The target is a bacterial RCK N-terminal domain-containing protein: MKVVILGCGRSGASLALQLAAMNHQVTVIEKSPESLRRLGKTYPCRIVLGNGLDLDTLEKADIKDCNAFFAMTRGDNTNLMAAQIVQRNFRVERVAVKVADPLRAEAYRKLGLFTINAAALLAGMCRDWLLGEEFKPIDHYNVDGVEVEL

The starting design is a 74-residue minibinder: GPKNKFFLRREAEVLLDIARKTKDPELKKMLEEQAKAILDFVAKHTDEEITVEDLHKVADKNFEIILKVPQAMN

A model of the two together, with the target as the first chain:
Amino acid sequence: MKVVILGCGRSGASLALQLAAMNHQVTVIEKSPESLRRLGKTYPCRIVLGNGLDLDTLEKADIKDCNAFFAMTRGDNTNLMAAQIVQRNFRVERVAVKVADPLRAEAYRKLGLFTINAAALLAGMCRDWLLGEEFKPIDHYNVDGVEVEL
Amino acid sequence: GPKNKFFLRREAEVLLDIARKTKDPELKKMLEEQAKAILDFVAKHTDEEITVEDLHKVADKNFEIILKVPQAMN
């Protein structure tokens, strides 16, 4: 598959390495060259330096010809805005979005974006591990999470 | 980024899509008014004048309104 990953943080780099090891055609969009070190000395994927909210950057990543897009930066608003454009304008059918804020994750999931809240998954999996229960599908953890007030 | 007007127009379109599906007339009006405010802002500024911080402020305000949209399915 042709895959575009926005963000080369820990989760983005890990996904890029895993998919490249499976012989997928992986493109990573990252604005900070120093973050690319997470991919190792040789890049098993194509690199596009740039801002994911820049159409020229998305086009350099061949976004219109990709099979899947992952928005995995640290910024929820960046991830959600980029994902909406990729899904709506470029009509990429497989779009996943990392969202740290559980309220944003739930709200945009109601609107048809596939959002993943890493904190809710971790907390729910830890709870189920403690109780001796089997791990559930991701949607169970995304809606079963307790919102944490700031 | 230099294409910030494009992203803001997309955000306004998301609000308008939600407004078309919303039965509550007060919420529909809130969504439409925010979409209009975004489009007015886009019309008054160049891409160079619009910052990434402006994009985030719009996204945060949109999110506050979206929180009021009722859940479509259980």

The site is mostly helical. The binder's first helix lies against target residues including Leu55, Met81, Ile85, Arg88 and Asn89, while its third helix meets Asn77, Met81, Leu103, Arg104, Tyr108 and Leu111. All structures and binding outcomes here are computed predictions, not measurements. Each trial changes one binder residue in the running best, which is initially the starting design.

Binder Phe63, in the third helix, rests against target Leu103, Arg104 and Tyr108. What does F63L do?

Predicted affinity is lower, so Phe63 stays. The variant cannot be placed reliably on the target, which leaves its contacts unknown. Leucine is hydrophobic too, but may be too small to cover the surface that the ring covers.

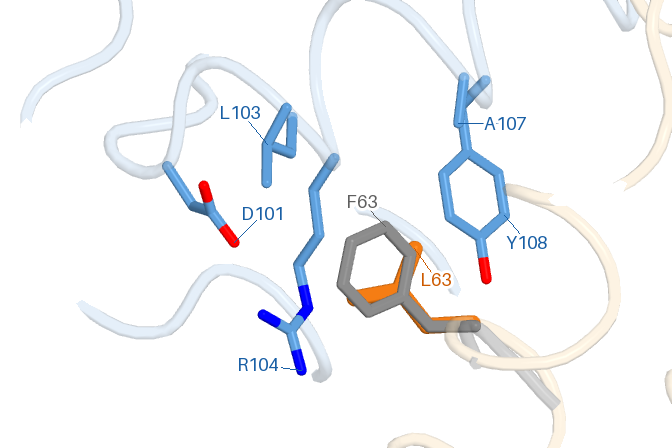
F63L laid onto the earlier pose, with the old side chain in gray, the new one in orange and target residues, including Leu103, Arg104 and Tyr108, in blue. Throughout, dashed lines are the polar contacts of just the one model drawn; only those that persist from model to model count as bonds in the text.

How does F63H fare, putting a different ring against those same target residues?

It gives a predicted loss, again without a dependable pose. Histidine is flat but smaller and more polar, so the two trials together suggest that this position needs both size and hydrophobicity.

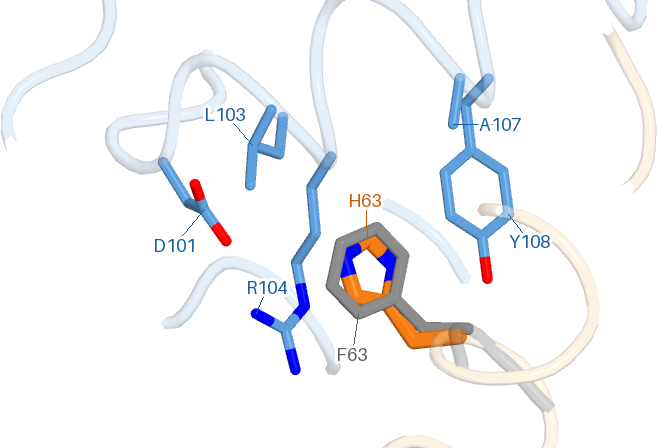
F63H laid onto the earlier pose, beside target Leu103, Arg104 and Tyr108.

In the first helix, binder Arg10 lies against target Ile85 and Asn89 and hydrogen bonds to the latter. What follows from R10V?

The result is a predicted gain, and this variant becomes the running best. Val10 keeps only the Ile85 contact, while binder Asn74 now touches target Lys110. A compact nonpolar group probably suits the isoleucine better than a long, charged one, even at the price of a hydrogen bond.

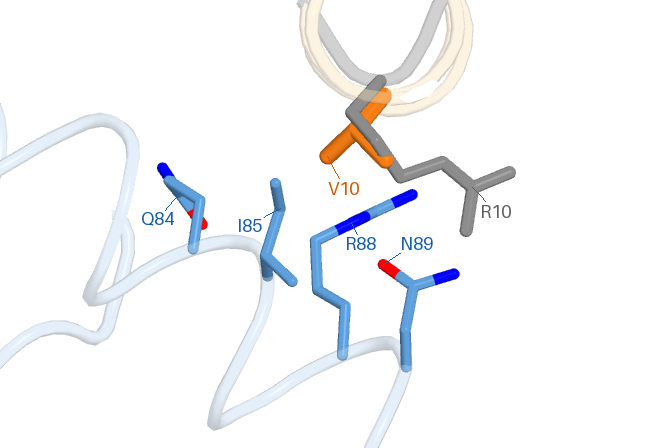
R10V with target Gln84, Ile85, Arg88 and Asn89.

One turn along, binder Val14 leans on target Arg88. What is the effect of V14E?

Predicted affinity is lower, and Val14 stays. Glu14 does form a salt bridge with Arg88, but that arginine pairs with binder Asp17 from the start. Another acid may add too little to replace valine's nonpolar contact.

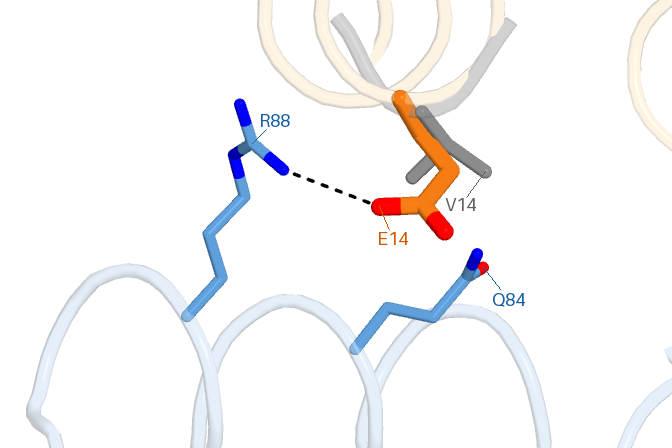
V14E beside target Gln84 and Arg88.

Binder Leu67, in the third helix, only grazes target Leu103. What happens with L67P?

A predicted loss follows, and the change is dropped. Pro67 has no lasting target contact, and binder Asn74 leaves target Lys110. Proline lacks the backbone hydrogen that a helix uses for bonding, so it probably disturbs the segment carrying Phe63.

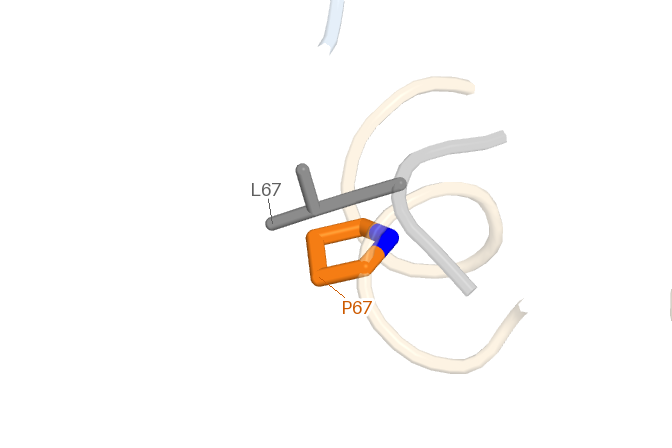
L67P, with the old binder laid onto the new pose and no target residue near enough to draw.

Binder Phe6, in the first helix, sits against target Leu55, Ile85 and Asn89. What does the extra hydroxyl of F6Y do?

Predicted affinity is about the same, so Phe6 remains. Tyr6 keeps those partners and hydrogen bonds to Asn89, while binder Asn74 loses target Lys110. The new bond may merely replace one with water.

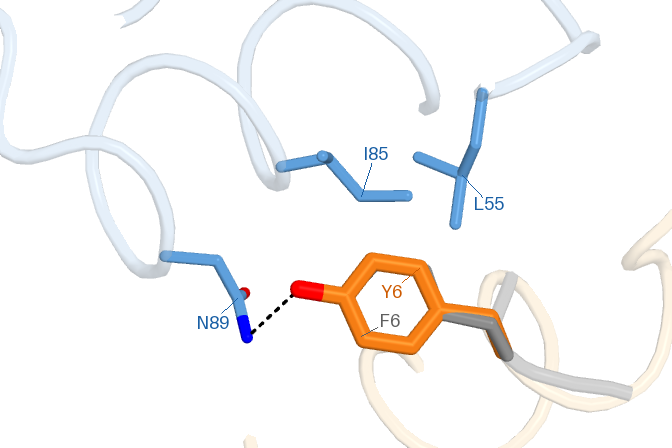
F6Y with target Leu55, Ile85 and Asn89.

The binder's own Leu55, in the third helix, contacts target Leu53 and Met81. How does L55F compare?

There is no clear predicted gain or loss, and leucine stays. Phe55 keeps Met81 but not Leu53. Elsewhere, binder Pro2 meets target Asp54 and binder Asn74 leaves target Lys110, so the shifts may cancel out.

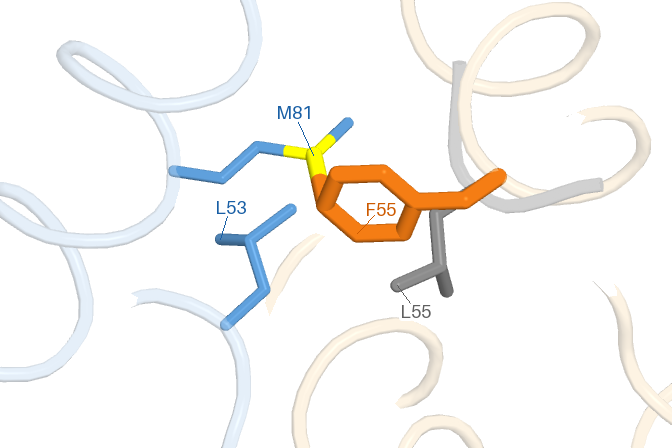
L55F beside target Leu53 and Met81.

Binder Asp60, in the third helix, hydrogen bonds to target Asn77 and forms a salt bridge with target Arg104. What comes of D60P?

The predicted loss is large, and Asp60 stays. No trustworthy pose emerges. Proline can make neither polar interaction and probably distorts the helix too, and this trial cannot separate those effects.

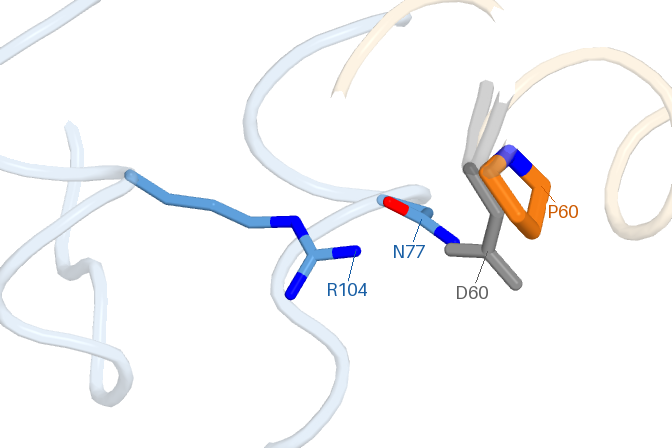
D60P laid onto the earlier pose, with target Asn77 and Arg104.

Binder Pro2, in the opening loop, brushes target Asp54. What does P2H do?

It leaves predicted affinity essentially level and is not kept. His2 finds no stable partner, and binder Asn74 loses target Lys110. Position 2 appears to contribute little with either residue.

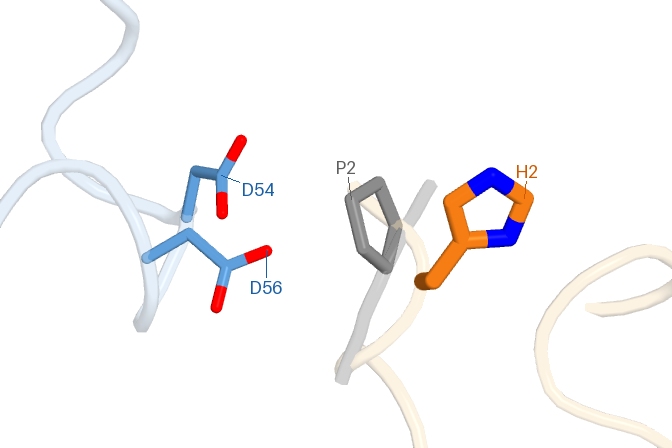
P2H near target Asp54 and Asp56.

Binder Pro70, late in the third helix, has no consistent contact with the target. How does P70T fare?

Predicted affinity is much higher, and the running best is now R10V/P70T. Thr70 nestles against target Ala107, Lys110 and Leu111 and makes a backbone hydrogen bond to Lys110, which binder Asn74 no longer touches. The gain plausibly comes from these added contacts, perhaps helped by relieving the helix of a proline.

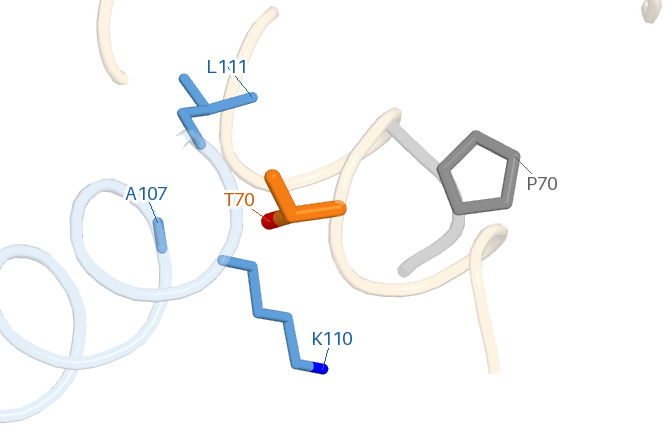
P70T with target Ala107, Lys110 and Leu111.

Binder Ala59, in the third helix, touches target Asn77 and Met81. What does the added bulk of A59L bring?

Predicted affinity hardly moves, so Ala59 stays. Leu59 touches the same residues, suggesting that there is room for a larger side chain but little reward for it.

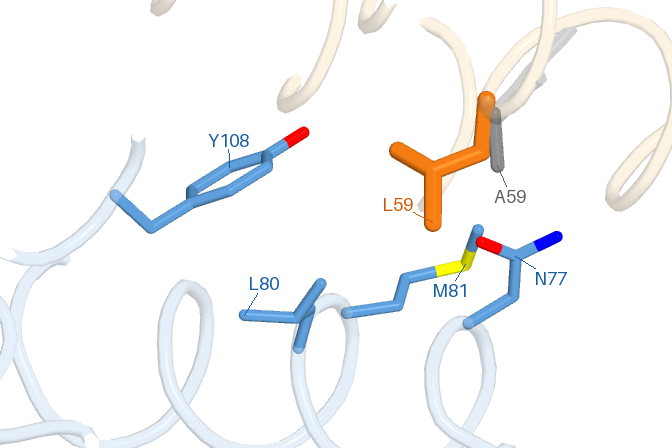
A59L among target Asn77, Leu80, Met81 and Tyr108.

Binder Glu13, in the first helix, makes only glancing contact with target Arg88. What happens when E13D shortens it?

The change is neutral for predicted affinity and is left behind. Asp13 is just as marginal to Arg88, so the length of this acid probably matters little.

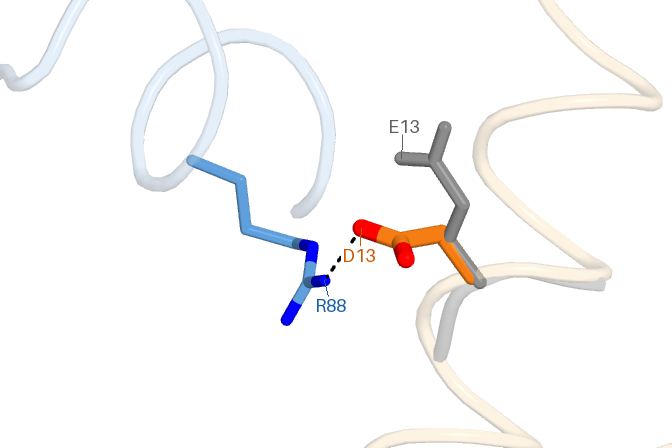
E13D near target Arg88.

Binder Ile66, in the third helix, presses against target Tyr108 and Leu111. What is the result of I66M?

It is a predicted loss, and Ile66 stays. Met66 keeps both partners, but binder Ala59 loses target Met81, and binder Thr70 loses its backbone hydrogen bond to target Lys110. The stiffer, branched isoleucine may seat the whole helix better than flexible methionine.

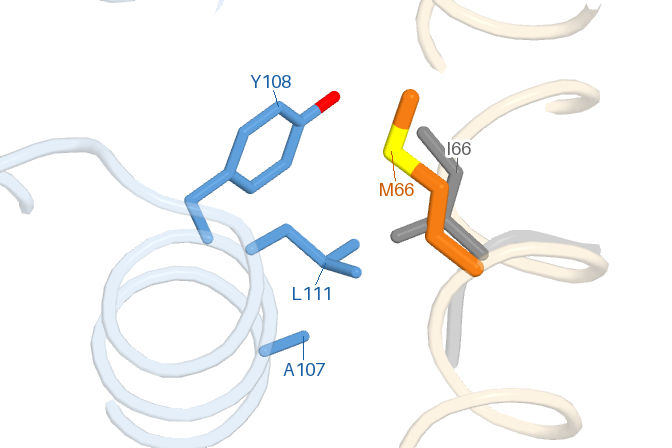
I66M with target Ala107, Tyr108 and Leu111.

Binder Phe7, in the first helix, spreads across target Leu53, Asp54, Leu55 and Ile85. What does F7V do?

It brings a predicted gain, making R10V/P70T/F7V the running best. Val7 touches only Leu53, while binder Val10 now reaches target Gln84. The contacts do not fully explain the gain, though removing the bulky ring may let the helix settle more comfortably.

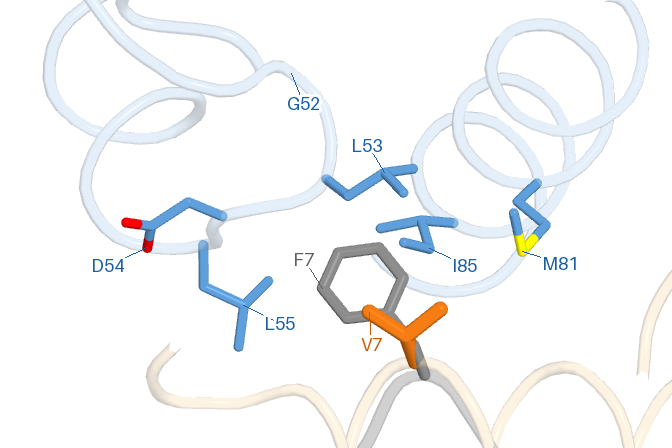
F7V with target residues including Leu53, Asp54, Leu55 and Ile85.

Binder Asp60 still pairs with target Asn77 and Arg104. What happens when D60N removes its charge?

Predicted affinity holds about steady, and Asp60 is retained. Asn60 hydrogen bonds to both partners, and binder Val7 picks up target Met81. The charge thus seems dispensable, and the loss with proline more likely reflects missing hydrogen bonds or a disturbed helix.

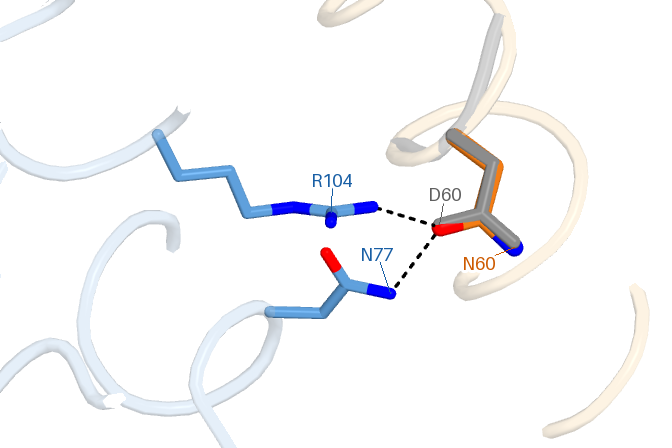
D60N beside target Asn77 and Arg104.

Binder His56, in the third helix, also hydrogen bonds to target Asn77. How does H56D compare?

The two are about equal in predicted affinity, so His56 stays. The new aspartate keeps the bond, and binder Val7 touches target Met81. Either polar group seems able to serve Asn77.

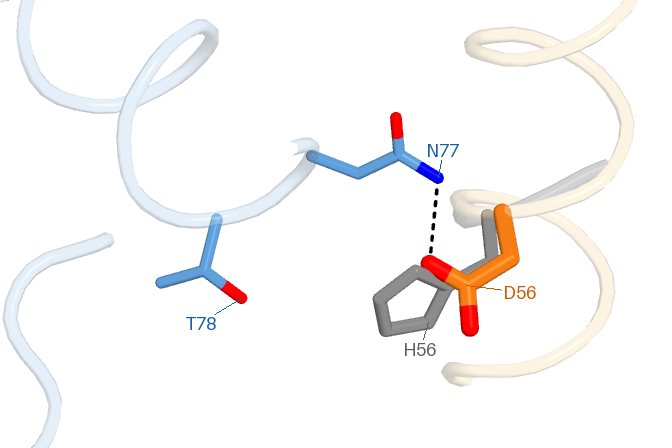
H56D near target Asn77 and Thr78.

Binder Lys3, in the opening loop, just reaches target Asp56. What follows from K3R?

Predicted affinity is much as before, and the change is not kept. Arg3 forms a salt bridge with that aspartate, but an ion pair on a loop may gain little once it has displaced water and restricted motion.

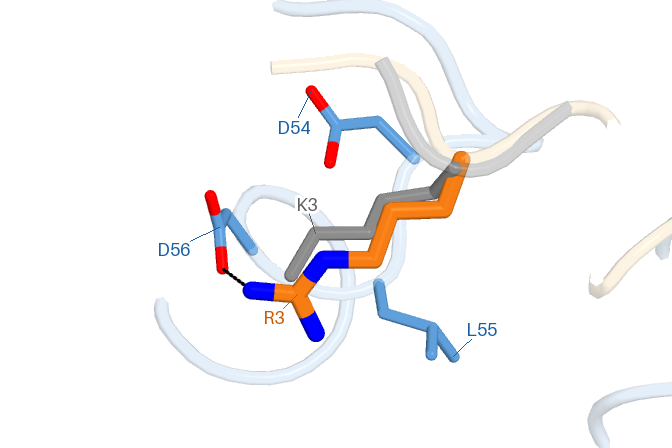
K3R with target Asp54, Leu55 and Asp56.

Binder Leu67 now lightly touches target Leu103 and Ala107. What does L67T do?

Predicted affinity is lower, so Leu67 stays. Thr67 skims only Ala107, binder Ile18 loses target Leu111, and binder Pro2 meets target Asn51. Threonine, like proline, favors a helix less than leucine does, so both trials at this position suggest that Leu67 supports the binder's shape.

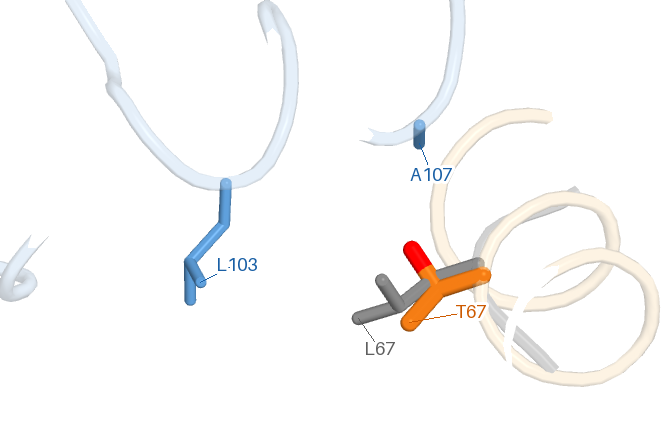
L67T beside target Leu103 and Ala107.

The best design overall is F7V/R10V/P70T, with a confidently modelled interface and much higher predicted affinity than the start: GPKNKFVLRVEAEVLLDIARKTKDPELKKMLEEQAKAILDFVAKHTDEEITVEDLHKVADKNFEIILKVTQAMN

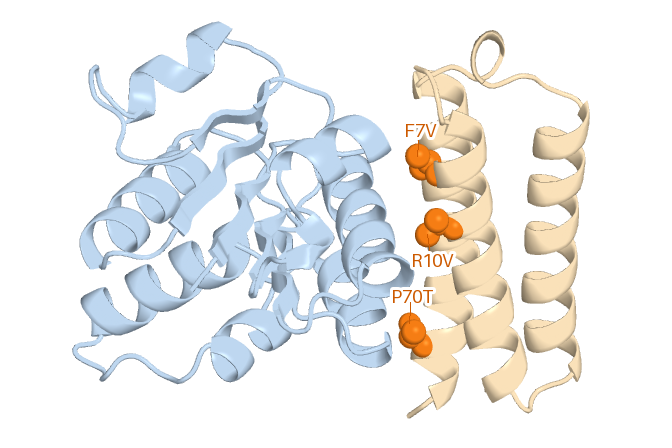
The final complex, with the target in pale blue, the binder in pale orange and the side chains changed by F7V/R10V/P70T as orange spheres.

Against this target, the predictions favor two helices with largely nonpolar contact faces. On the binder's first helix, they favor compact valines at 7 and 10, facing target Leu53 and Ile85, and accept phenylalanine or tyrosine at 6. Valine is preferred to glutamate at 14, beside target Arg88. Binder Glu11, Asp17 and Ile18 also contact the target, though no trial varies them.

On the third helix, the predictions favor a large hydrophobic ring at 63 against target Leu103 and Arg104, branched isoleucine at 66 against target Tyr108 and Leu111, and threonine at 70 against target Ala107, Lys110 and Leu111. Binder positions 56 and 60 supply hydrogen bonds to target Asn77, with 60 also reaching target Arg104, and neither appears to need a charge. Extra bulk at binder 55 or 59 and added polar bonds at 3 or 6 bring no predicted gain. The predictions argue against proline at 60, 67 or 70, smaller side chains at 63, methionine at 66 and threonine at 67, where leucine seems to matter despite scarcely meeting the target.